Mutations of a minibinder against a CDGSH-type zinc-finger protein

A surface that mixes charged and nonpolar side chains poses a double problem: a binder must cover the nonpolar groups without stripping water from charges that it cannot pair. The site studied here, on the CDGSH-type zinc-finger protein of Allonocardiopsis opalescens, was such a surface. Its strands and loops presented arginines and an aspartate alongside leucine, valine, alanine and cysteine.

Target sequence: MREDGEAEVVVTPCENGPLLVRGAVRITTQDGESIEAGRRTIALCRCGASAVKPFCDGSHKAVGFTAGSGPDRPRD

The starting design was an 83-residue minibinder that met this site mainly through its first and fourth helices.

Starting binder sequence: SLKRYFAIEKRLYEIEQALYKNDFRRAIRLAEEIASMLSDPKVRRDFLEFAEFIRTLKNKGVKLTRKEVDELMDFLVRALYAQ

Structure prediction before any mutation:
Amino acid sequence: MREDGEAEVVVTPCENGPLLVRGAVRITTQDGESIEAGRRTIALCRCGASAVKPFCDGSHKAVGFTAGSGPDRPRD
Amino acid sequence: SLKRYFAIEKRLYEIEQALYKNDFRRAIRLAEEIASMLSDPKVRRDFLEFAEFIRTLKNKGVKLTRKEVDELMDFLVRALYAQ
Repeated sequence: MREDGEAEVVVTPCENGPLLVRGAVRITTQDGESIEAGRRTIALCRCGASAVKPFCDGSHKAVGFTAGSGPDRPRD
Repeated sequence: SLKRYFAIEKRLYEIEQALYKNDFRRAIRLAEEIASMLSDPKVRRDFLEFAEFIRTLKNKGVKLTRKEVDELMDFLVRALYAQ
């Protein structure tokens, strides 16, 4: 169930860049320890080159990362 | 660099906090500081345009909702990272 502007978390893959996350989200390590995001709108690394993973630091631009905003293939 | 990354991210956090408190003067100053740290003229322009927009709101006595603050922060984060 989602209500307007409250419980919804939106994740948007930016063309050739990070995953933008908007909304109240909890980020943890694989062992369940909380990772501070600070802000409600954050950018997560998709390119693998960030020096501050899991967050984007703009390295995708330097490494020429390419990826679309949509899925490469549908999930069935 | 990591030093520049953390300087920018610290100020983004402070802009968000300033906007939630309707402290527009502080938000404007912080956005202009970030702009001075940026080498990409397109991104620098986006931050300066943000500062001018906030100045307009300040002059009109407009207050922001949480949703509007989130939308403004989305603009800044996209400007930095979604190119």

All structures were predicted, and every change in binding came from a computational assessment of those structures, with nothing measured. Each mutant was made from the best design so far and compared with it.

1. The first mutant carried alanine in place of Glu9 and asparagine in place of Asp74. In helix 1, Glu9 had formed a salt bridge with target Arg39; in helix 4, Asp74 had grazed target Leu20, Arg22 and Thr41. The mutations were predicted to leave the binder holding the target far less tightly. No reliable bound arrangement emerged. Removing negative charges opposite arginines was a plausible cause, though neither mutation was isolated.

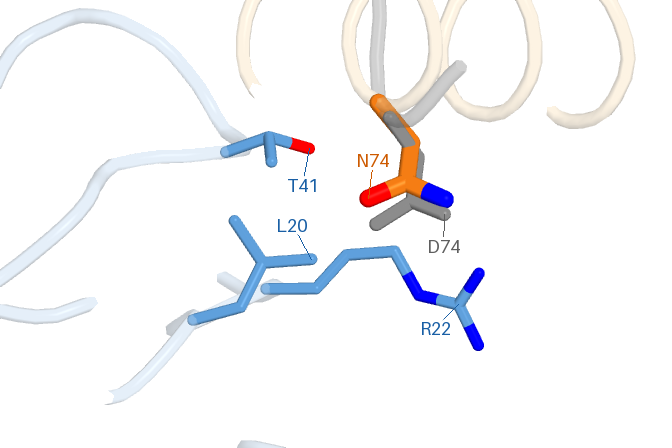
Asparagine (orange) in place of binder Asp74 (gray), with target Leu20, Arg22 and Thr41 (blue). In every panel, a dashed line is a polar contact in that particular model; the discussion ignores those that don't recur across predictions.

2. Tyrosine was put in place of Asp70, the helix 4 salt-bridge partner of target Arg40, and threonine in place of the loosely engaged Asp74. Predicted binding trailed far behind that of the starting design. Tyr70 rested against target Arg40 and Thr74 against target Arg22, while binder Arg66 paired with target Glu6. The new contacts apparently could not make up for the lost carboxylates.

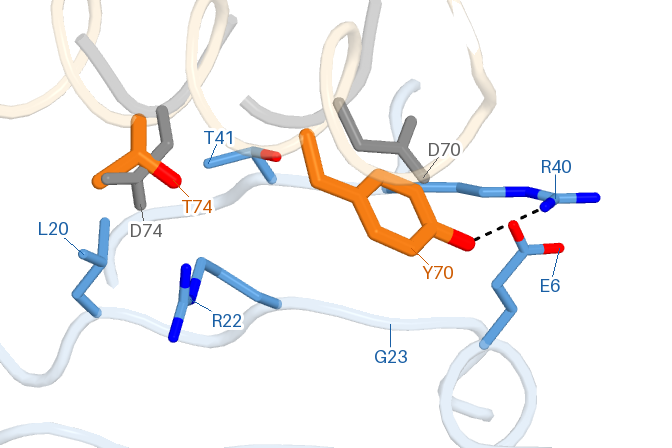
Tyrosine and threonine in place of binder Asp70 and Asp74, with target residues including Glu6, Arg22 and Arg40.

3. Glutamate was introduced alone in place of Asp74, which had only brushed target Leu20, Arg22 and Thr41. Modelled binding improved over the starting design, and this mutant became the best design so far. Glu74 lay against target Leu20 and Arg22 and formed a salt bridge with the latter. The extra methylene probably brought the same charge within reach of the arginine.

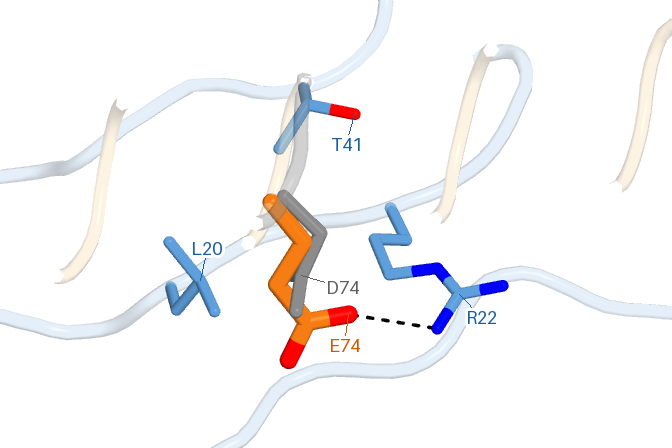
Glutamate in place of binder Asp74, with target Leu20, Arg22 and Thr41.

4. Glutamine in place of Glu9 was combined with lysine in place of Arg66. Glu9 had paired with target Arg39, whereas Arg66, in helix 4, had lain near the like charge of target Arg40. Computed affinity roughly matched that of the best design so far, and neither mutation was kept. Gln9 hydrogen-bonded to target Arg39, and Lys66 made no persistent contact. A neutral polar partner may have sufficed at position 9, or the mutations may have offset each other.

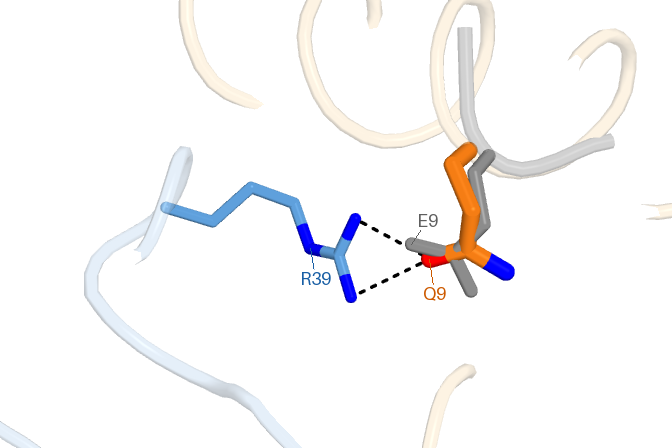
Glutamine in place of binder Glu9, with target Arg39.

5. This mutant had histidine in place of Phe53, a helix 3 residue without lasting target contact. The mutation was predicted to leave binding about as tight as before, and was not retained. His53 also stayed clear of the target, which probably explained the indifference.

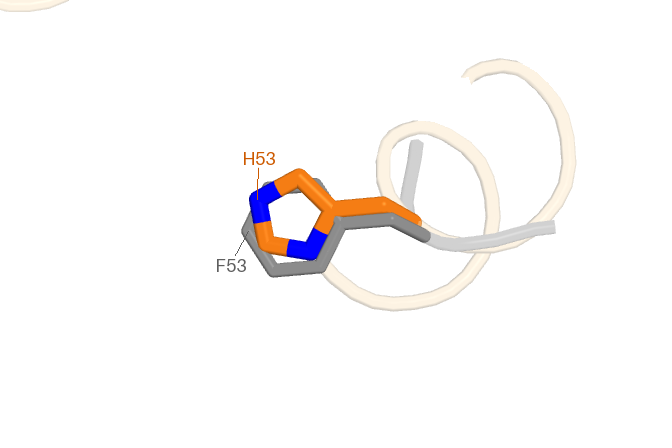
Histidine in place of binder Phe53, with no target residue near enough to be drawn.

6. Phenylalanine in place of Tyr13 accompanied tryptophan in place of Tyr81. Tyr13, in helix 1, had touched target Gly38; Tyr81, in helix 4, had covered target Ala43, Cys56 and Asp57 and made a backbone hydrogen bond to target His60. Modelled binding trailed that of the best design so far. Both new rings kept these contacts and extended them, but binder Leu80 lost its backbone hydrogen bond to target Lys61. The larger indole may have shifted the helix end, although Phe13 could also have contributed.

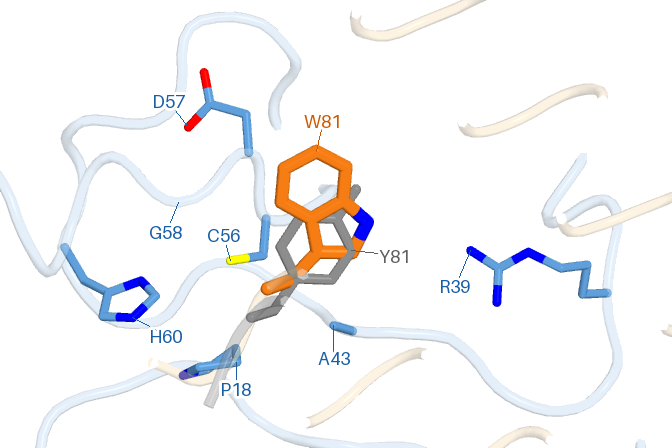
Tryptophan in place of binder Tyr81, with target residues including Ala43, Cys56, Asp57, Gly58 and His60.

7. Glutamate was put in place of Tyr5, which had lain against target Val52 and Asp57 from helix 1, and aspartate in place of Glu74, the partner of target Leu20 and Arg22. Predicted binding deteriorated sharply, and the binder could not be placed with confidence. Restoring Asp74 undid the earlier gain, but the starting design had docked with that residue. Glu5 therefore probably did further harm, exchanging aromatic packing for a negative charge near target Asp57.

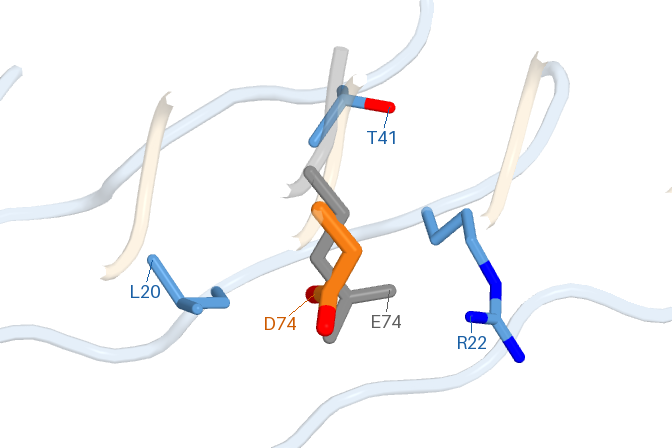
Aspartate in place of binder Glu74, with target Leu20, Arg22 and Thr41.

8. The next mutant carried phenylalanine in place of Leu80, whose backbone, late in helix 4, had hydrogen-bonded to target Lys61. Computed affinity decreased greatly, and no dependable complex was obtained. A backbone contact did not explain such sensitivity to the side chain; the ring may have disturbed the binder's own packing.

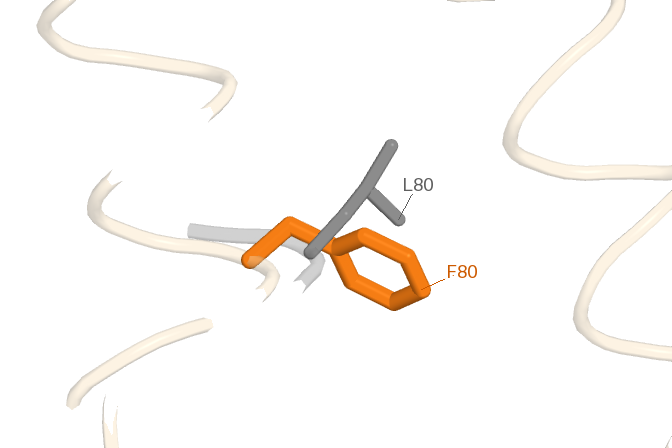
Phenylalanine in place of binder Leu80, with no target residue close enough to be shown.

9. Glutamine was tried in place of Leu12, which had leaned on target Arg39 from helix 1. The mutation was predicted to leave the binder far less tightly bound. Gln12 still touched that arginine, and other contacts appeared, including binder Asp70 against target Arg22, so the contacts alone did not explain the loss. Leucine may have offered a better nonpolar surface for the arginine's aliphatic stem.

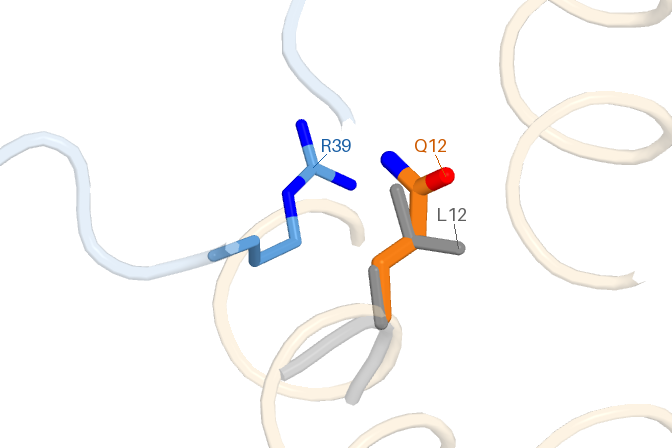
Glutamine in place of binder Leu12, with target Arg39.

10. Tryptophan in place of Glu16 was paired with leucine in place of Val77. Glu16, in helix 1, had touched target Arg39 and hydrogen-bonded to the backbone of target Arg40; Val77, in helix 4, had sat against target Leu20 and Thr41. Expected binding fell far short of that of the best design so far, with no credible docking geometry. Loss of the hydrogen bond, crowding by the larger side chains, or both could have been responsible.

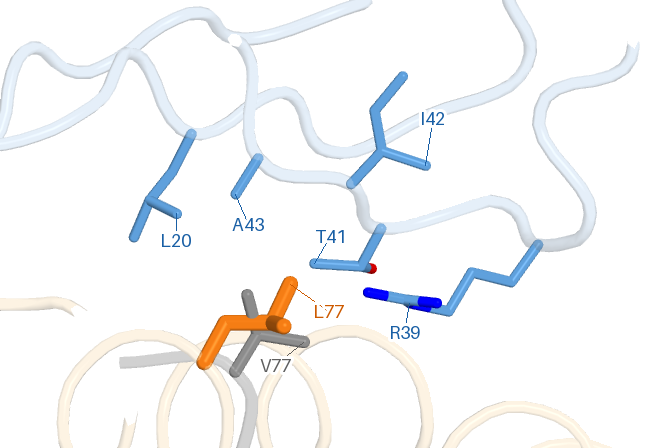
Leucine in place of binder Val77, with target Leu20, Arg39, Thr41, Ile42 and Ala43.

11. Phenylalanine in place of Tyr81 removed only the hydroxyl from the ring that had covered target Ala43, Cys56 and Asp57. Modelled binding deteriorated relative to the best design so far. Phe81 preserved that packing and the backbone hydrogen bond to target His60. The hydroxyl thus seemed to matter, although the contacts did not reveal how.

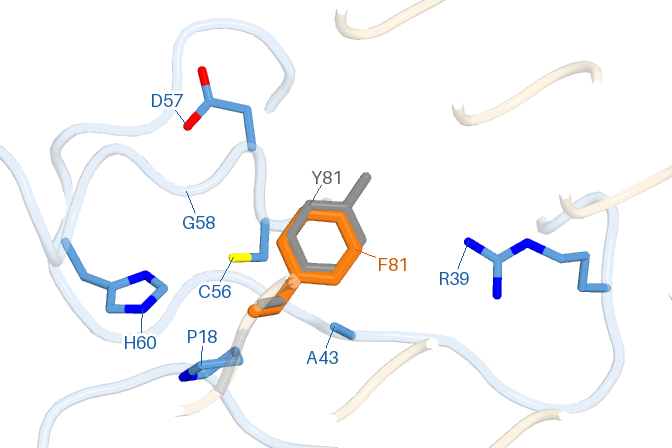
Phenylalanine in place of binder Tyr81, with target residues including Ala43, Cys56, Asp57 and His60.

12. This mutant had glycine in place of Tyr13, which had rested on target Gly38, and proline in place of Ser36, a helix 2 residue with no stable target contact. Predicted affinity increased, and both mutations were carried forward. Gly13 only skimmed target Gly38 and Arg39, Pro36 remained outside the interface, and binder Glu16 gained packing against target Arg40. Although glycine and proline usually destabilize helices, removing the ring may have let helix 1 settle against the target loop. Neither mutation could be credited separately.

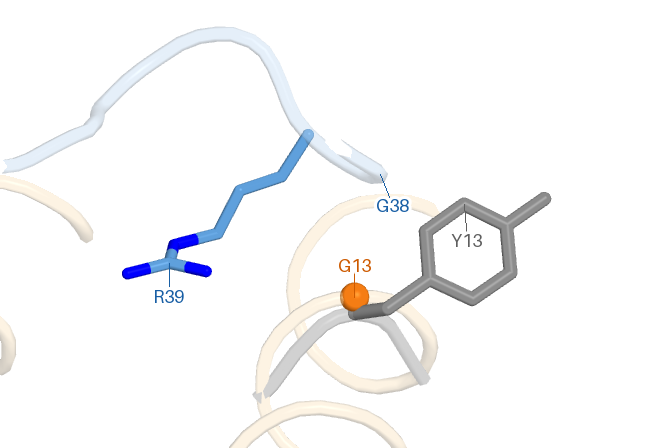
Glycine in place of binder Tyr13, with target Gly38 and Arg39.

13. Helix 1 received tyrosine in place of Phe6 and glutamate in place of Tyr20. In the best design so far, Phe6 had grazed target Val52, and Tyr20 had touched and hydrogen-bonded to target Arg40. The mutations were predicted to tighten binding, and both were kept. Tyr6 remained marginal and Glu20 made no lasting contact, while packing against target Arg40 passed from binder Glu16 to Arg66. These contacts offered no clear explanation, though added negative charge may have attracted the arginine-rich surface from a distance.

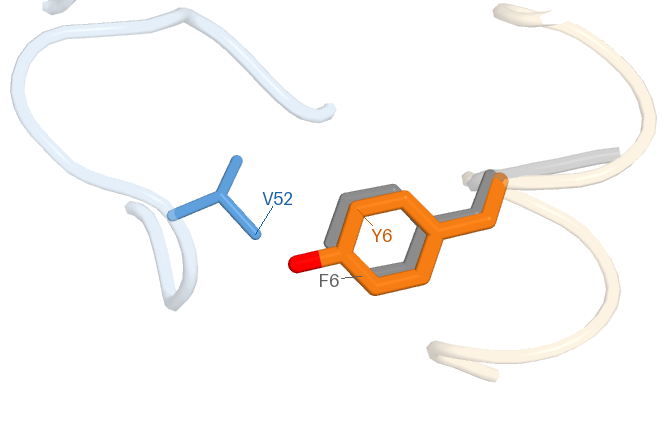
Tyrosine in place of binder Phe6, with target Val52.

14. Valine in place of Tyr6, which had brushed target Val52, accompanied glutamate in place of Asp70, which had touched target Arg22 and paired with target Arg40. Computed binding trailed that of the best design so far. Val6 had no steady partner, and Glu70 lost the salt bridge, merely skimming target Arg22, Gly23 and Thr41. The longer acid may have been poorly positioned here, although a cost from Val6 could not be excluded.

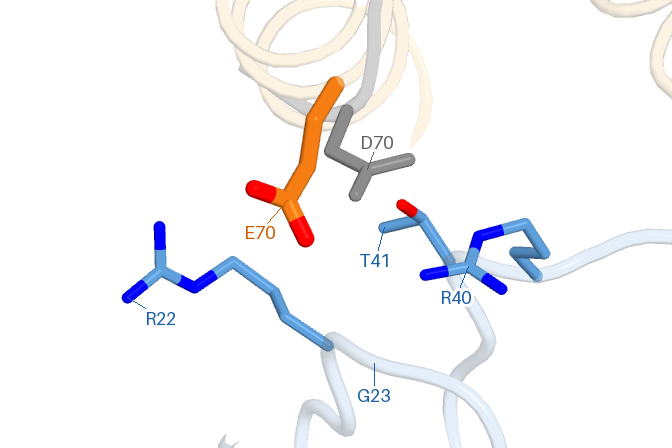
Glutamate in place of binder Asp70, with target Arg22, Gly23, Arg40 and Thr41.

15. Tryptophan was put in place of Asp70 and glutamine in place of Glu74, the respective salt-bridge partners of target Arg40 and Arg22. Predicted binding deteriorated greatly. Trp70 lay against target Arg22, Gln74 made only glancing contacts, and binder Val77 lost its packing with target Leu20. New hydrogen bonds from binder Glu16 to target Thr41 apparently could not replace the lost ion pairs.

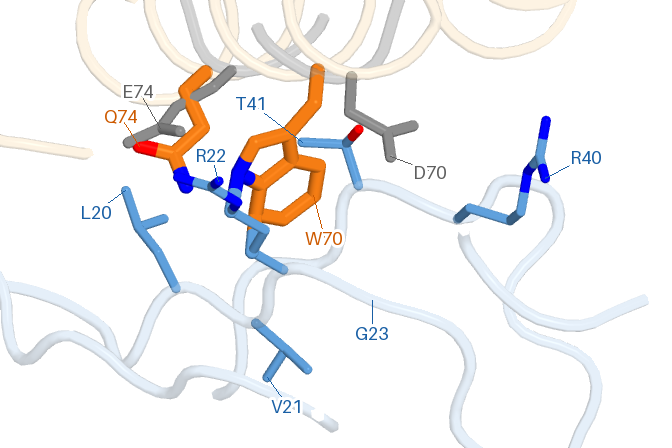
Tryptophan and glutamine in place of binder Asp70 and Glu74, with target residues including Leu20, Arg22, Arg40 and Thr41.

16. The next mutant had valine in place of Ala82, which had touched target Cys14 from the binder's terminal loop. Modelled affinity approximately matched that of the best design so far, and alanine was retained. Val82 reached target Pro18 as well as Cys14, but binder Val77 lost its packing with target Leu20. Gains and losses may have cancelled.

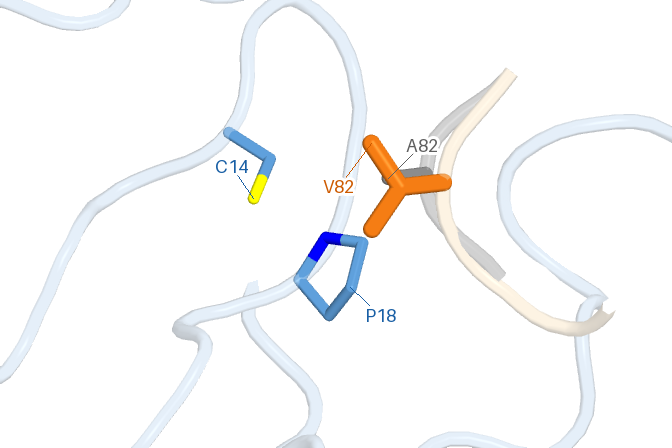
Valine in place of binder Ala82, with target Cys14 and Pro18.

17. Methionine was introduced in place of Tyr81, whose ring had spanned target Ala43, Cys56 and Asp57. The mutation was predicted to leave the target held much less tightly. Met81 touched target Pro18 and Cys56 and kept the backbone hydrogen bond, but no longer covered target Ala43 or Asp57; binder Ala82 also lost its packing with target Cys14. A flexible chain probably could not reproduce the broad surface of an aromatic ring.

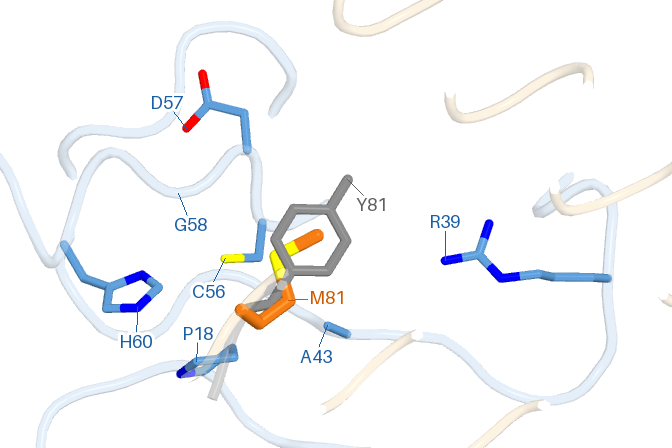
Methionine in place of binder Tyr81, with target residues including Pro18, Ala43, Cys56, Asp57 and His60.

18. Phenylalanine in place of Tyr6, at the fringe of target Val52, was combined with glycine in place of Ala82, the neighbour of target Cys14. Expected binding resembled that of the best design so far, which was retained. Phe6 still grazed target Val52, and Gly82 lightly touched target Cys14 and Glu15. Unless their effects cancelled, neither the hydroxyl at position 6 nor the methyl at position 82 seemed important.

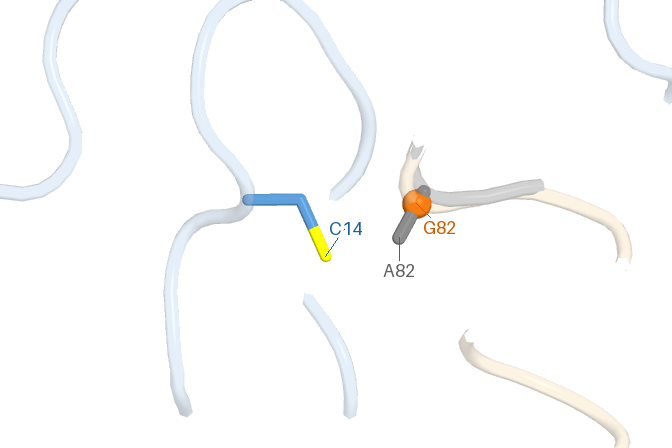
Glycine in place of binder Ala82, with target Cys14.

19. Methionine in place of Glu9, the salt-bridge partner of target Arg39, accompanied valine in place of Met73, which had skimmed target Arg39 and Thr41 from helix 4. Computed affinity decreased greatly. Met9 scarcely reached the arginine, Val73 remained peripheral, and binder Tyr81 exchanged packing with target Ala43 for target Pro18 and His60. Loss of a polar partner for the arginine was a likely cause, consistent with the alanine and glutamine mutants, although position 9 was never changed alone.

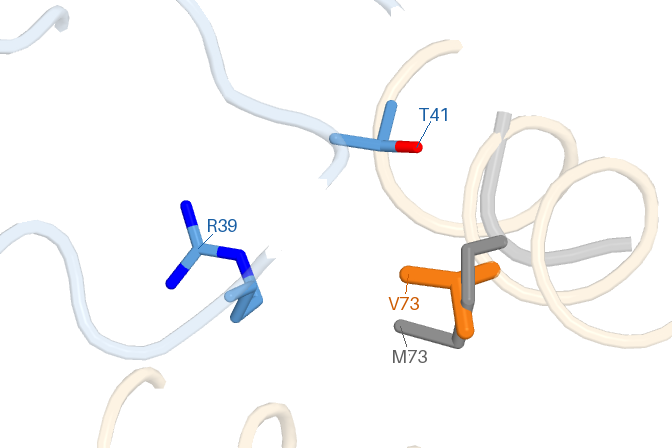
Valine in place of binder Met73, with target Arg39 and Thr41.

The best design overall was mutant 13. It carried tyrosine in place of Phe6, glycine in place of Tyr13, glutamate in place of Tyr20, proline in place of Ser36 and glutamate in place of Asp74. Its interface was confidently modelled, and its predicted binding far surpassed that of the starting design.

Final binder sequence: SLKRYYAIEKRLGEIEQALEKNDFRRAIRLAEEIAPMLSDPKVRRDFLEFAEFIRTLKNKGVKLTRKEVDELMEFLVRALYAQ

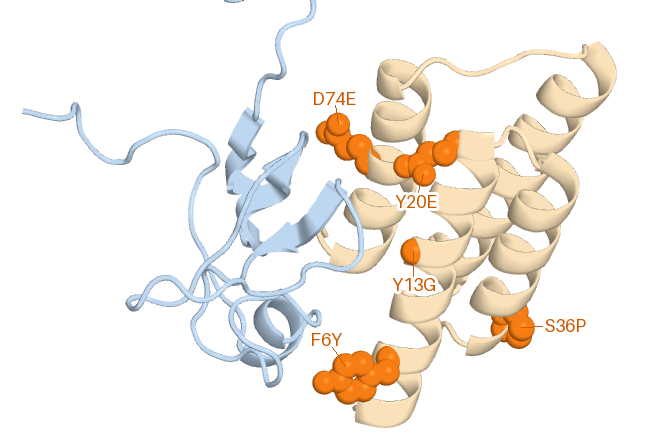
The final complex, with the target in pale blue, the binder in pale orange and the side chains that differ from the start as orange spheres.

Taken together, the predictions favored a binder that met the target's arginines with acids of suitable reach. In helix 4, these were glutamate at position 74 for target Arg22 and, on less direct evidence, aspartate at position 70 for target Arg40. Helix 1 surrounded target Arg39 with a hydrogen-bond acceptor at position 9, a nonpolar leucine at position 12 and a glutamate at position 16 that also engaged the target backbone. Packing was supplied by binder Tyr5 against target Val52 and Asp57, binder Val77 and Arg78 against target Leu20, and binder Tyr81 over target Ala43, Cys56 and Asp57. Tyrosine was preferred to every alternative tried at position 81, whereas positions 53 and 82 tolerated change and position 13 needed no side chain.

The predictions disfavored neutral replacements for the helix 4 acids, glutamine at position 12, phenylalanine at position 80 and loss of the ring at position 81. Paired mutations also cautioned against a nonpolar residue at position 9, an acid at position 5 and added bulk at positions 16 and 77. Additional contacts elsewhere were no assurance of better predicted binding when a well-placed charge or ring had been given up.